# Swaps in a minibinder against a putative HNHc nuclease

The target was a putative HNHc nuclease from *Fusobacterium mortiferum*, or possibly one domain of it.

Target sequence: MERITEKQRRYIFVLVRNYADLTKYTPEEAREILTIIYCHQNSVPSFSLSDCSQERASDFIEFILKYTEEWGK

Starting binder sequence: SNPPGSAFSAGDAQVILEAVEEVEAAIAAVRARLGADSPEAKALVRRLYHRLPDLIRERLRRHRRLMRRLNQ

Predicted starting complex, target first:
């Protein structure tokens, strides 16, 4: 019920791939880096995209959007 | 040992976190000196965020090189 949706998961992977392309990291590396930064900034433990709440996923989406916006794109 | 499928060891993750903290400290210093809303501060902050992926890469390469030498 409160678990991440497939639409949220797909959107996160789109955002992660965009960051990977900008930074020359693999998508897996990019996801882990963004997760580390997010969890540090929000003082929360690490989480998996296969097993997180919809609220966590929504907050992570907002983080990635804001974080990558500062790249001027 | 690292979890299967992870791109980064626990040591790697700590290096990444420390690089993030360094960049965040630099951003805070820029904002304090120039004002967060100034065009100059915004341009410098943008450059610092653009630098972070390369800083992480450089620090990971150094860390992994040192770990290989210590294990020989």
């Amino acid at each position: 019920m409160e678990r991440i949706t497939e639409k949220q998961r797909r959107y996160i992977f789109v955002l992660v791939r965009n960051y990977a392309d900008l930074t020359k990291y693999t998508p897996e590396e990019a996801r882990e880096i963004l997760t580390i930064i997010y969890c540090h900034q929000n003082s929360v433990p690490s989480f998996s995209l296969s097993d997180c709440s919809q609220e966590r996923a929504s907050d992570f989406i907002e983080f990635i959007l804001k974080y990558t916006e500062e790249w001027g794109k | 040992s690292n979890p299967p499928g992870s791109a980064f060891s626990a040591g790697d993750a700590q290096v990444i976190l420390e690089a993030v903290e360094e960049v965040e400290a630099a951003i805070a210093a820029v904002r304090a000196r120039l004002g967060a809303d100034s065009p100059e501060a915004k341009a410098l902050v943008r450059r610092l965020y653009h630098r972070l992926p390369d800083l992480i890469r450089e620090r990971l390469r150094r860390h992994r090189r040192l770990m290989r030498r210590l294990n020989q």

All structures and outcomes here were predicted by computation, and none was measured.

## 1. E21D

The binder's E21, on its first helix, lay against the target's H40 and was shortened to aspartate. Following E21D, the complex showed poorer predicted binding than with the starting sequence, which remained the working design.

D21 only grazed H40, and the hydrogen bonds from binder E24 to H40 and from the backbone of binder R57 to target Y25 were gone. Since the charge was unchanged, the likely problem was reach.

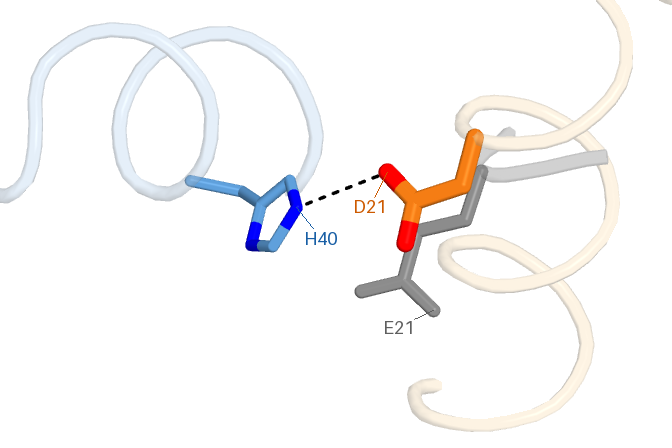
E21D beside target H40, with the old side chain in gray, the new one in orange and the target in blue. Throughout, dashed lines are the polar contacts of just the one model drawn; some don't hold up in repeat predictions, and the text doesn't count them.

## 2. S6E and A7T

In the binder's N-terminal loop, S6 and the backbone of A7 hydrogen-bonded to target E32, while A7 rested on target E28 and E29. The predicted outcome for S6E with A7T, relative to the working design, was a loss.

T7 kept the backbone bond and added its own to E32, but left E28, and E6 hardly met E32. Binder R57 also lost its backbone bond to target Y25. A new carboxylate beside this acidic patch may have been repelled, though neither swap was tested alone.

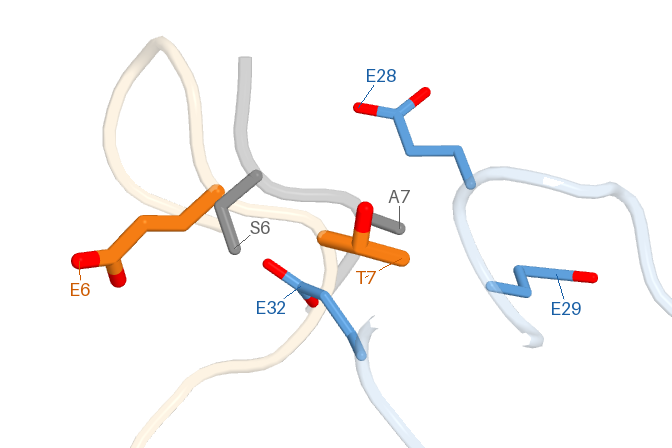
S6E and A7T with target E28, E29 and E32.

## 3. F8T

The binder's F8, in the same loop, lay across target E29, E32 and I33, its backbone hydrogen-bonded to E32. F8T was a large loss for predicted binding.

The binder could no longer be placed reliably on the target. A small, branched threonine probably could not cover the nonpolar surface that I33 and the glutamate stems offered to a flat ring.

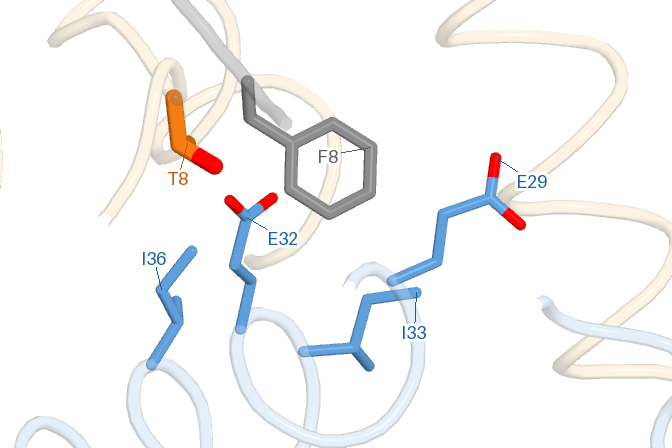
F8T with target E29, E32, I33 and I36.

## 4. R57W

On the binder's second helix, R57 hydrogen-bonded to the backbone of target T23, leaned on target Y25 and bonded to that tyrosine through its own backbone. The R57W form was predicted to perform far worse than the working design.

W57 still lay against Y25, but the hydrogen bonds had disappeared. Packing alone was apparently insufficient here: arginine carries its donors on a long, flexible arm that can find a backbone carbonyl, which a rigid indole does less readily.

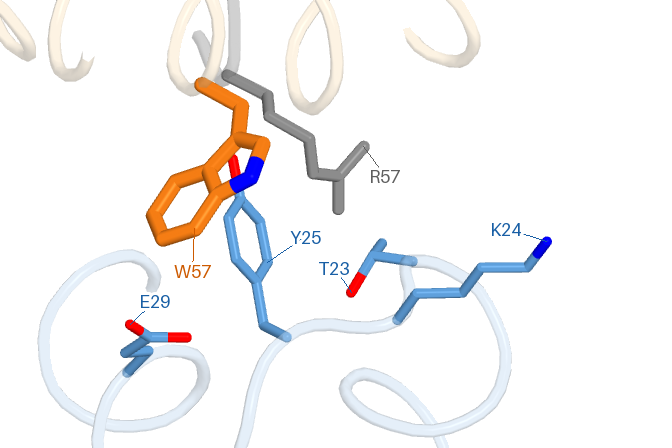
R57W with target T23, K24, Y25 and E29.

## 5. I16M and P53I

The binder's I16, on the first helix, contacted target I36. Its P53, on the second, nestled among target T23, Y25 and W71, with its backbone hydrogen-bonded to Y25. For the variant carrying I16M and P53I, computed affinity was far lower than the working design's.

No dependable bound arrangement emerged. A branched isoleucine may have fitted poorly where the compact proline ring had sat, but the methionine could also have been responsible.

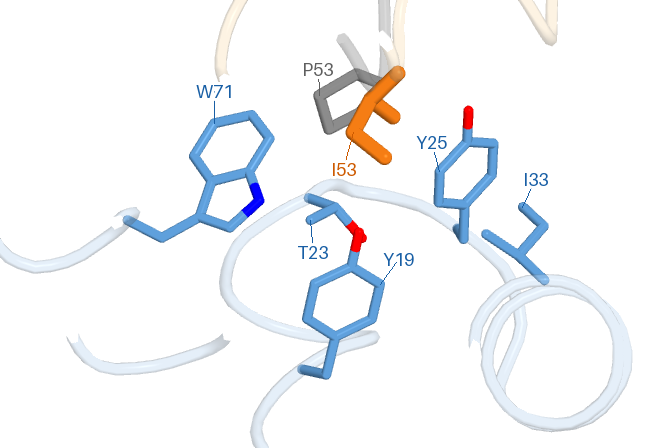
P53I among target Y19, T23, Y25, I33 and W71.

## 6. E21M

This design replaced the binder's E21, which rested on target H40, with methionine. Predicted affinity after E21M improved, and this became the working design.

M21 lay against H40 just as the glutamate had, so no new partner accounted for the gain. Taken with the aspartate result, it suggested that this spot rewarded reach, and that a flexible, nonpolar chain suited the histidine ring better than a carboxylate did.

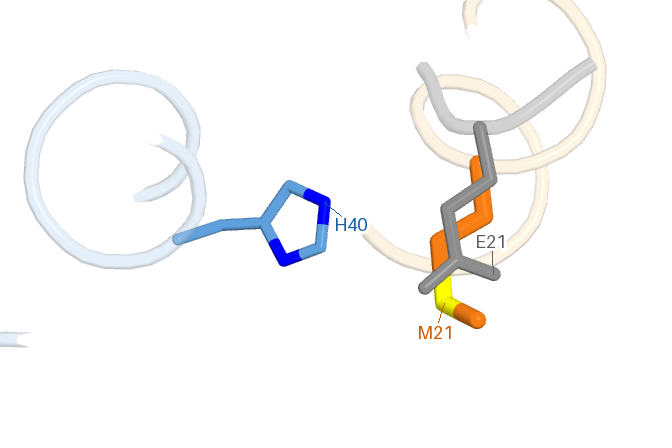
E21M beside target H40.

## 7. M21W and Y49K

The binder's new M21 sat on target H40, while its Y49, on the second helix, lay against target Y67 and E70. Following M21W and Y49K, the complex showed severely impaired binding in the prediction.

W21 stayed on H40 and binder L17 picked up target I36, but K49 left Y67 and only brushed E70, forming no salt bridge. Losing the Y67 contact may have been costly, or tryptophan too bulky at 21; the pairing left that open.

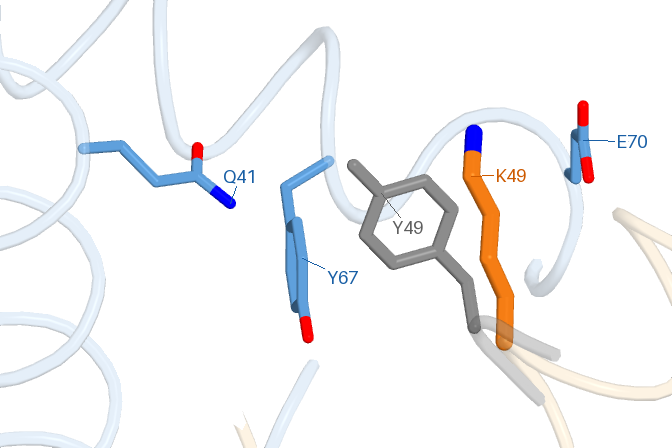
Y49K with target Q41, Y67 and E70.

## 8. L17Q

The binder's L17, a helical turn from M21, also leaned on target H40. Measured by prediction against the working design, the outcome for L17Q was a loss.

Q17 came away from H40 and just skimmed target I36. Nearby, binder V20 met H40, binder L52 met target I37 and binder Y49 hydrogen-bonded to target Q41, while binder E24 lost its bond to H40. The added contacts did not compensate, perhaps because a polar amide is costly to shelter from water where a leucine once sat.

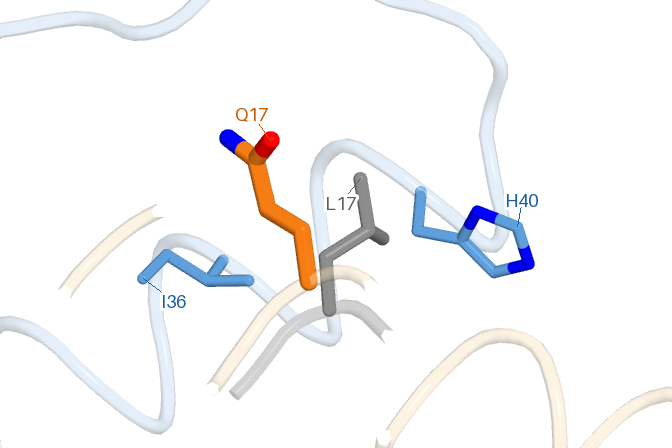
L17Q with target I36 and H40.

## 9. E24M and P53K

The binder's E24, on the first helix, touched and hydrogen-bonded to target H40. Its P53 sat against target T23 and W71, with the backbone bond to target Y25. The form with E24M and P53K was predicted to perform far worse than the working design.

M24 kept the packing without the hydrogen bond, K53 retained the proline's contacts and also lay on Y25, and binder V20 reached H40. These contacts did little to explain so large a drop. Placing a charge among the target's aromatic rings was one possible cost.

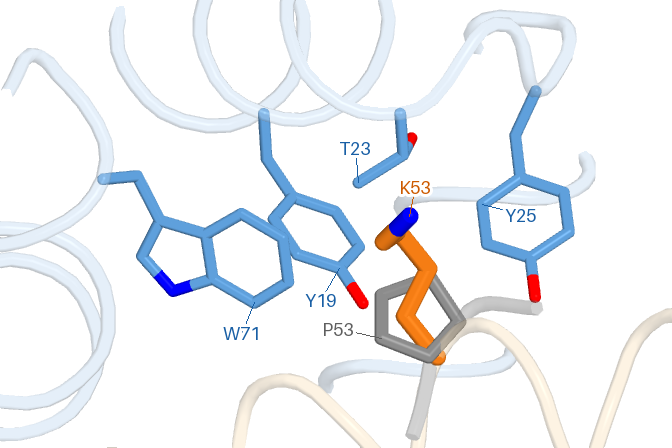
P53K among target Y19, T23, Y25 and W71.

## 10. I16T and P53W

Here the binder's I16, which contacted target I36, became threonine, and its P53, beside target T23, Y25 and W71, became tryptophan. This variant's modelled affinity was much lower than the working design's.

The prediction settled on no trustworthy complex. Threonine offered less nonpolar surface to I36, and tryptophan may have overfilled the proline's niche; either could have done the damage.

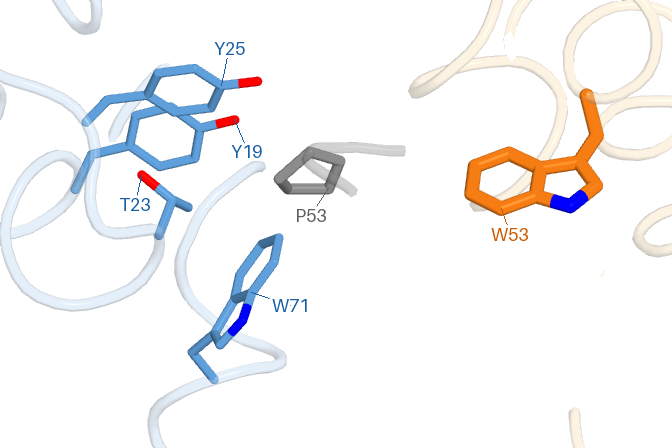
P53W, with the variant overlaid on the earlier design's pose, near target Y19, T23, Y25 and W71.

## 11. E24R and P53E

This design reversed the charge of binder E24, the hydrogen-bond partner of target H40, and put glutamate in place of binder P53, against target T23 and W71. Expected affinity after E24R and P53E was sharply reduced.

The binder's position was too uncertain for contacts to be read. A carboxylate would plausibly pay heavily for shedding water beside W71, though the arginine's share could not be separated out.

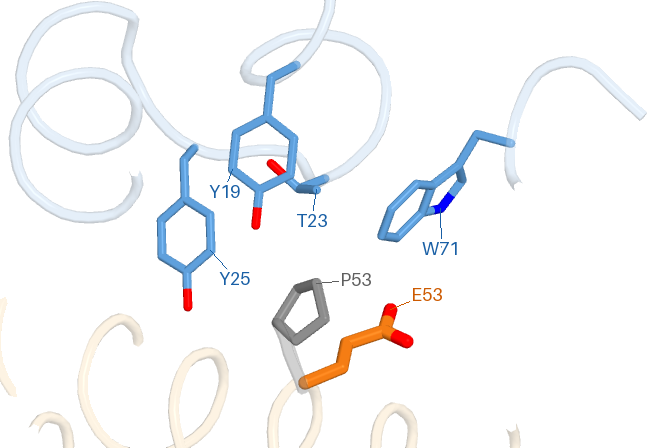
P53E, with the variant superposed on the earlier design's pose, near target Y19, T23, Y25 and W71.

## 12. L17F

The binder's L17, resting on target H40, was enlarged to phenylalanine. Following L17F, the complex showed greatly weakened predicted binding.

F17 left H40 and made only glancing contact with target I36. Binder V20 gained I36 and H40, and binder L52 gained target I37, but the hydrogen bonds from binder E24 to H40 and from the binder's F8 backbone to target E32 were lost. With glutamine also disfavored, leucine's size and shape seemed to matter along with its nonpolar character.

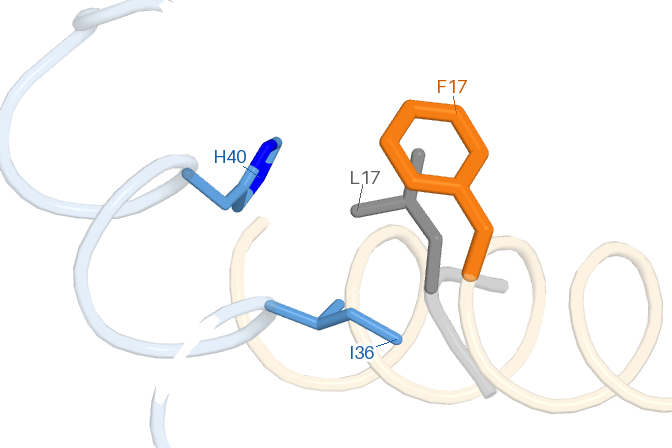
L17F with target I36 and H40.

## 13. F8E and A13V

The binder's F8 covered target E29, E32 and I33, whereas its A13, on the first helix, scarcely reached target I36. The computed outcome for F8E with A13V, compared with the working design, was a heavy loss.

V13 still only grazed I36, and E8 found no stable partner. Binder S6 and A7 lost their hydrogen bonds to E32 and A7 left E29, although binder L17 gained I36. As with F8T, removing the ring probably unmoored the loop, here perhaps with charge repulsion added, but valine was not tested separately.

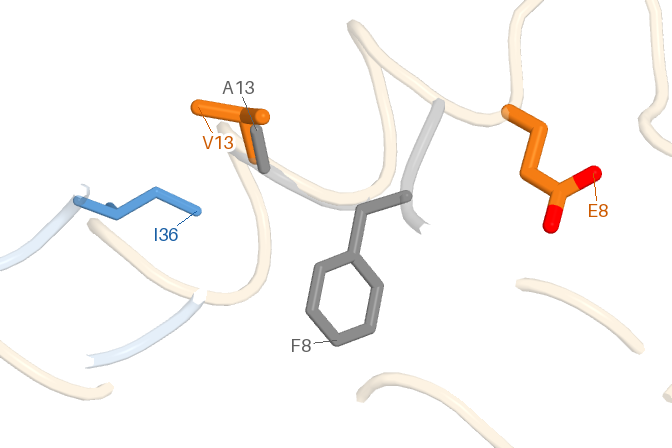
F8E and A13V near target I36, with the old binder overlaid on the new pose.

## 14. A13K and Y49R

The binder's A13 was at the fringe of target I36, and its Y49 lay on target Y67 and E70. A13K with Y49R was a gain for predicted binding, and both swaps joined M21 in the working design.

K13 formed a salt bridge with target E32, and R49 held Y67 while giving up E70. Binder I16 gained target I33, binder L17 moved from target H40 to I36, and binder V20 met H40. Binder F8 lost its backbone bond to E32, and binder E24 its bond to H40. The salt bridge and the extra nonpolar packing may both have helped, but neither swap could be credited alone.

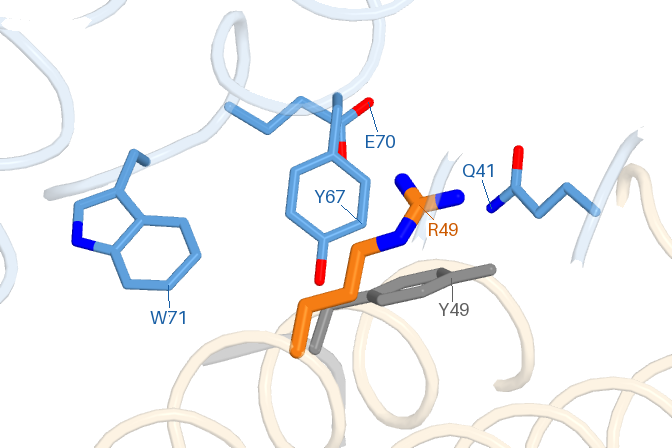
Y49R with target Q41, Y67, E70 and W71.

## 15. A7S and E24S

The binder's A7 touched target E28 and E29, with its backbone bonded to target E32. Its E24 now lay against target H40 and Q41 and hydrogen-bonded to Q41. The form with A7S and E24S was predicted to perform on a par with the working design, which was kept.

S7 preserved the E29 contact and the backbone bond, while S24 left Q41 and hardly reached H40. Unless the swaps offset each other, the E28 contact and the long side chain at 24 contributed little.

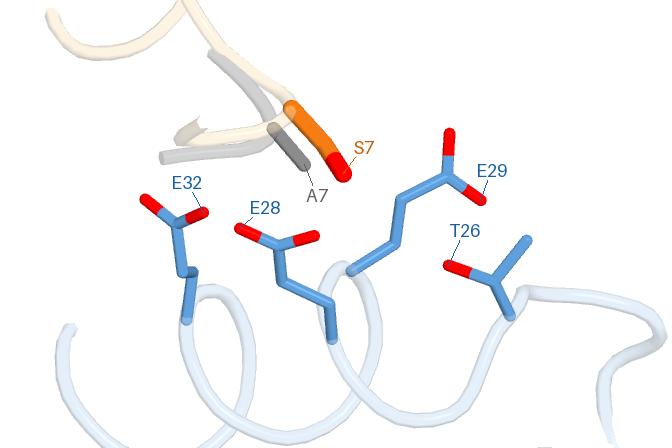
A7S with target T26, E28, E29 and E32.

## 16. L17Q and I56P

The binder's L17 now sat on target I36, and its I56, in the second helix, on target I33. For the variant with L17Q and I56P, predicted affinity was far below the working design's.

No reliable binding mode was found. L17Q had already been unfavorable in an earlier background, and proline, which lacks the backbone NH that a helix uses, may have distorted the second helix while removing a nonpolar contact.

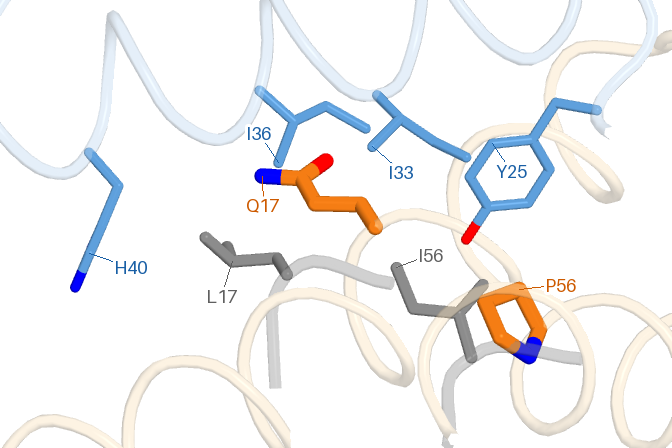
L17Q and I56P with target Y25, I33, I36 and H40.

## 17. E24N and R57E

The binder's E24 contacted target H40 and Q41, and its R57 held target T23 and Y25 through hydrogen bonds. Modelled affinity after E24N and R57E was greatly reduced.

N24 touched and hydrogen-bonded to H40, but E57 had no lasting contact. Also gone were the binder's P53 backbone bond to Y25, its K13 salt bridge to target E32 and its A7 contact with target E28. Given R57W and the apparent tolerance of serine at 24, R57E was the likelier cause, since a carboxylate cannot donate to a backbone carbonyl.

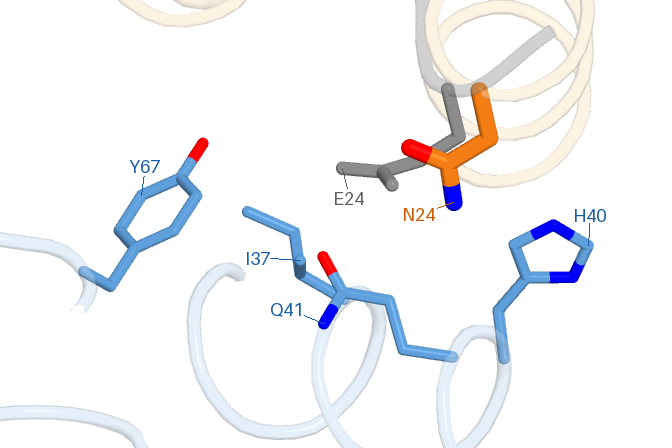
E24N with target I37, H40, Q41 and Y67.

## 18. K13L and R49Q

The binder's K13 paired with target E32, and its R49 lay on target Y67. Following K13L and R49Q, the complex showed essentially unchanged predicted binding, and the working design was retained.

L13 only brushed target E32 and I36, while Q49 stayed on Y67. Neither the salt bridge nor a positive charge at 49 therefore seemed essential, at least in this combination.

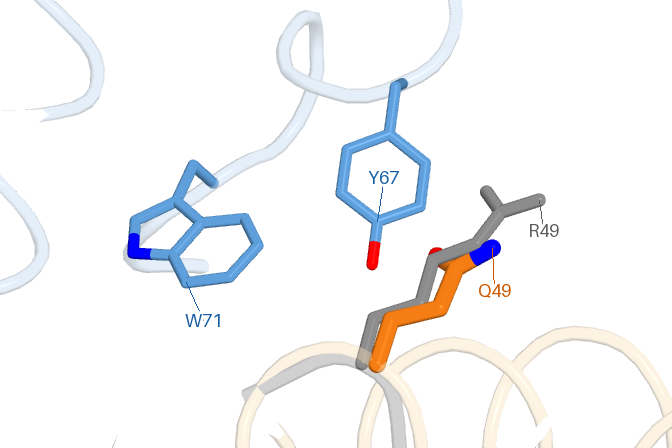
R49Q with target Y67 and W71.

## What this target wants from a binder

The best design carried A13K, E21M and Y49R. It was predicted to bind far better than the starting design, with a confidently modelled interface.

Final binder sequence: SNPPGSAFSAGDKQVILEAVMEVEAAIAAVRARLGADSPEAKALVRRLRHRLPDLIRERLRRHRRLMRRLNQ

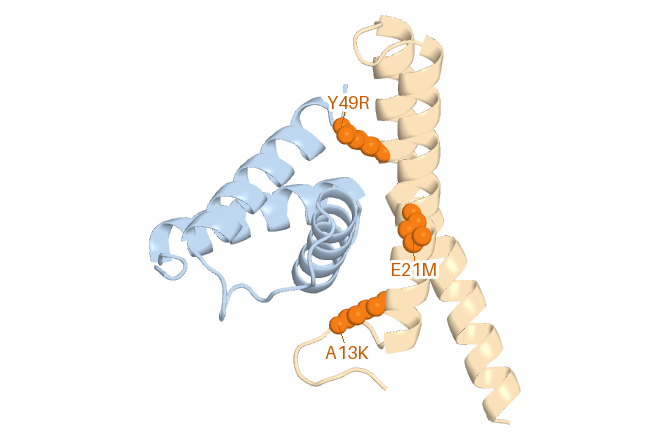
The whole final complex, with the target in pale blue, the binder in pale orange and the side chains changed by A13K, E21M and Y49R as orange spheres.

The predictions favored keeping the binder's F8, an aromatic ring over target E29, E32 and I33, and its R57, a long hydrogen-bond donor beside target T23 and Y25. A single swap at either was very costly. They also favored the compact P53 against target T23 and W71: every design that replaced it fared far worse, though each carried a second swap.

Between these anchors, the predictions favored aliphatic side chains at binder 16, 17, 20, 52 and 56, facing target I33, I36, I37 and H40. Of these only 17 was varied alone, and leucine beat both glutamine and phenylalanine. At binder 21, methionine suited H40 better than either acidic residue.

There appeared to be more freedom at binder 7 and 24, where serines were tolerated together, and at 13 and 49, where lysine with arginine and leucine with glutamine did about equally well, both pairs keeping contact with target Y67. The predictions argued against adding acidic residues to the loop facing target E28, E29 and E32 or placing one at binder 57, against bulk or charge at binder 53 and, more tentatively, against proline at binder 56.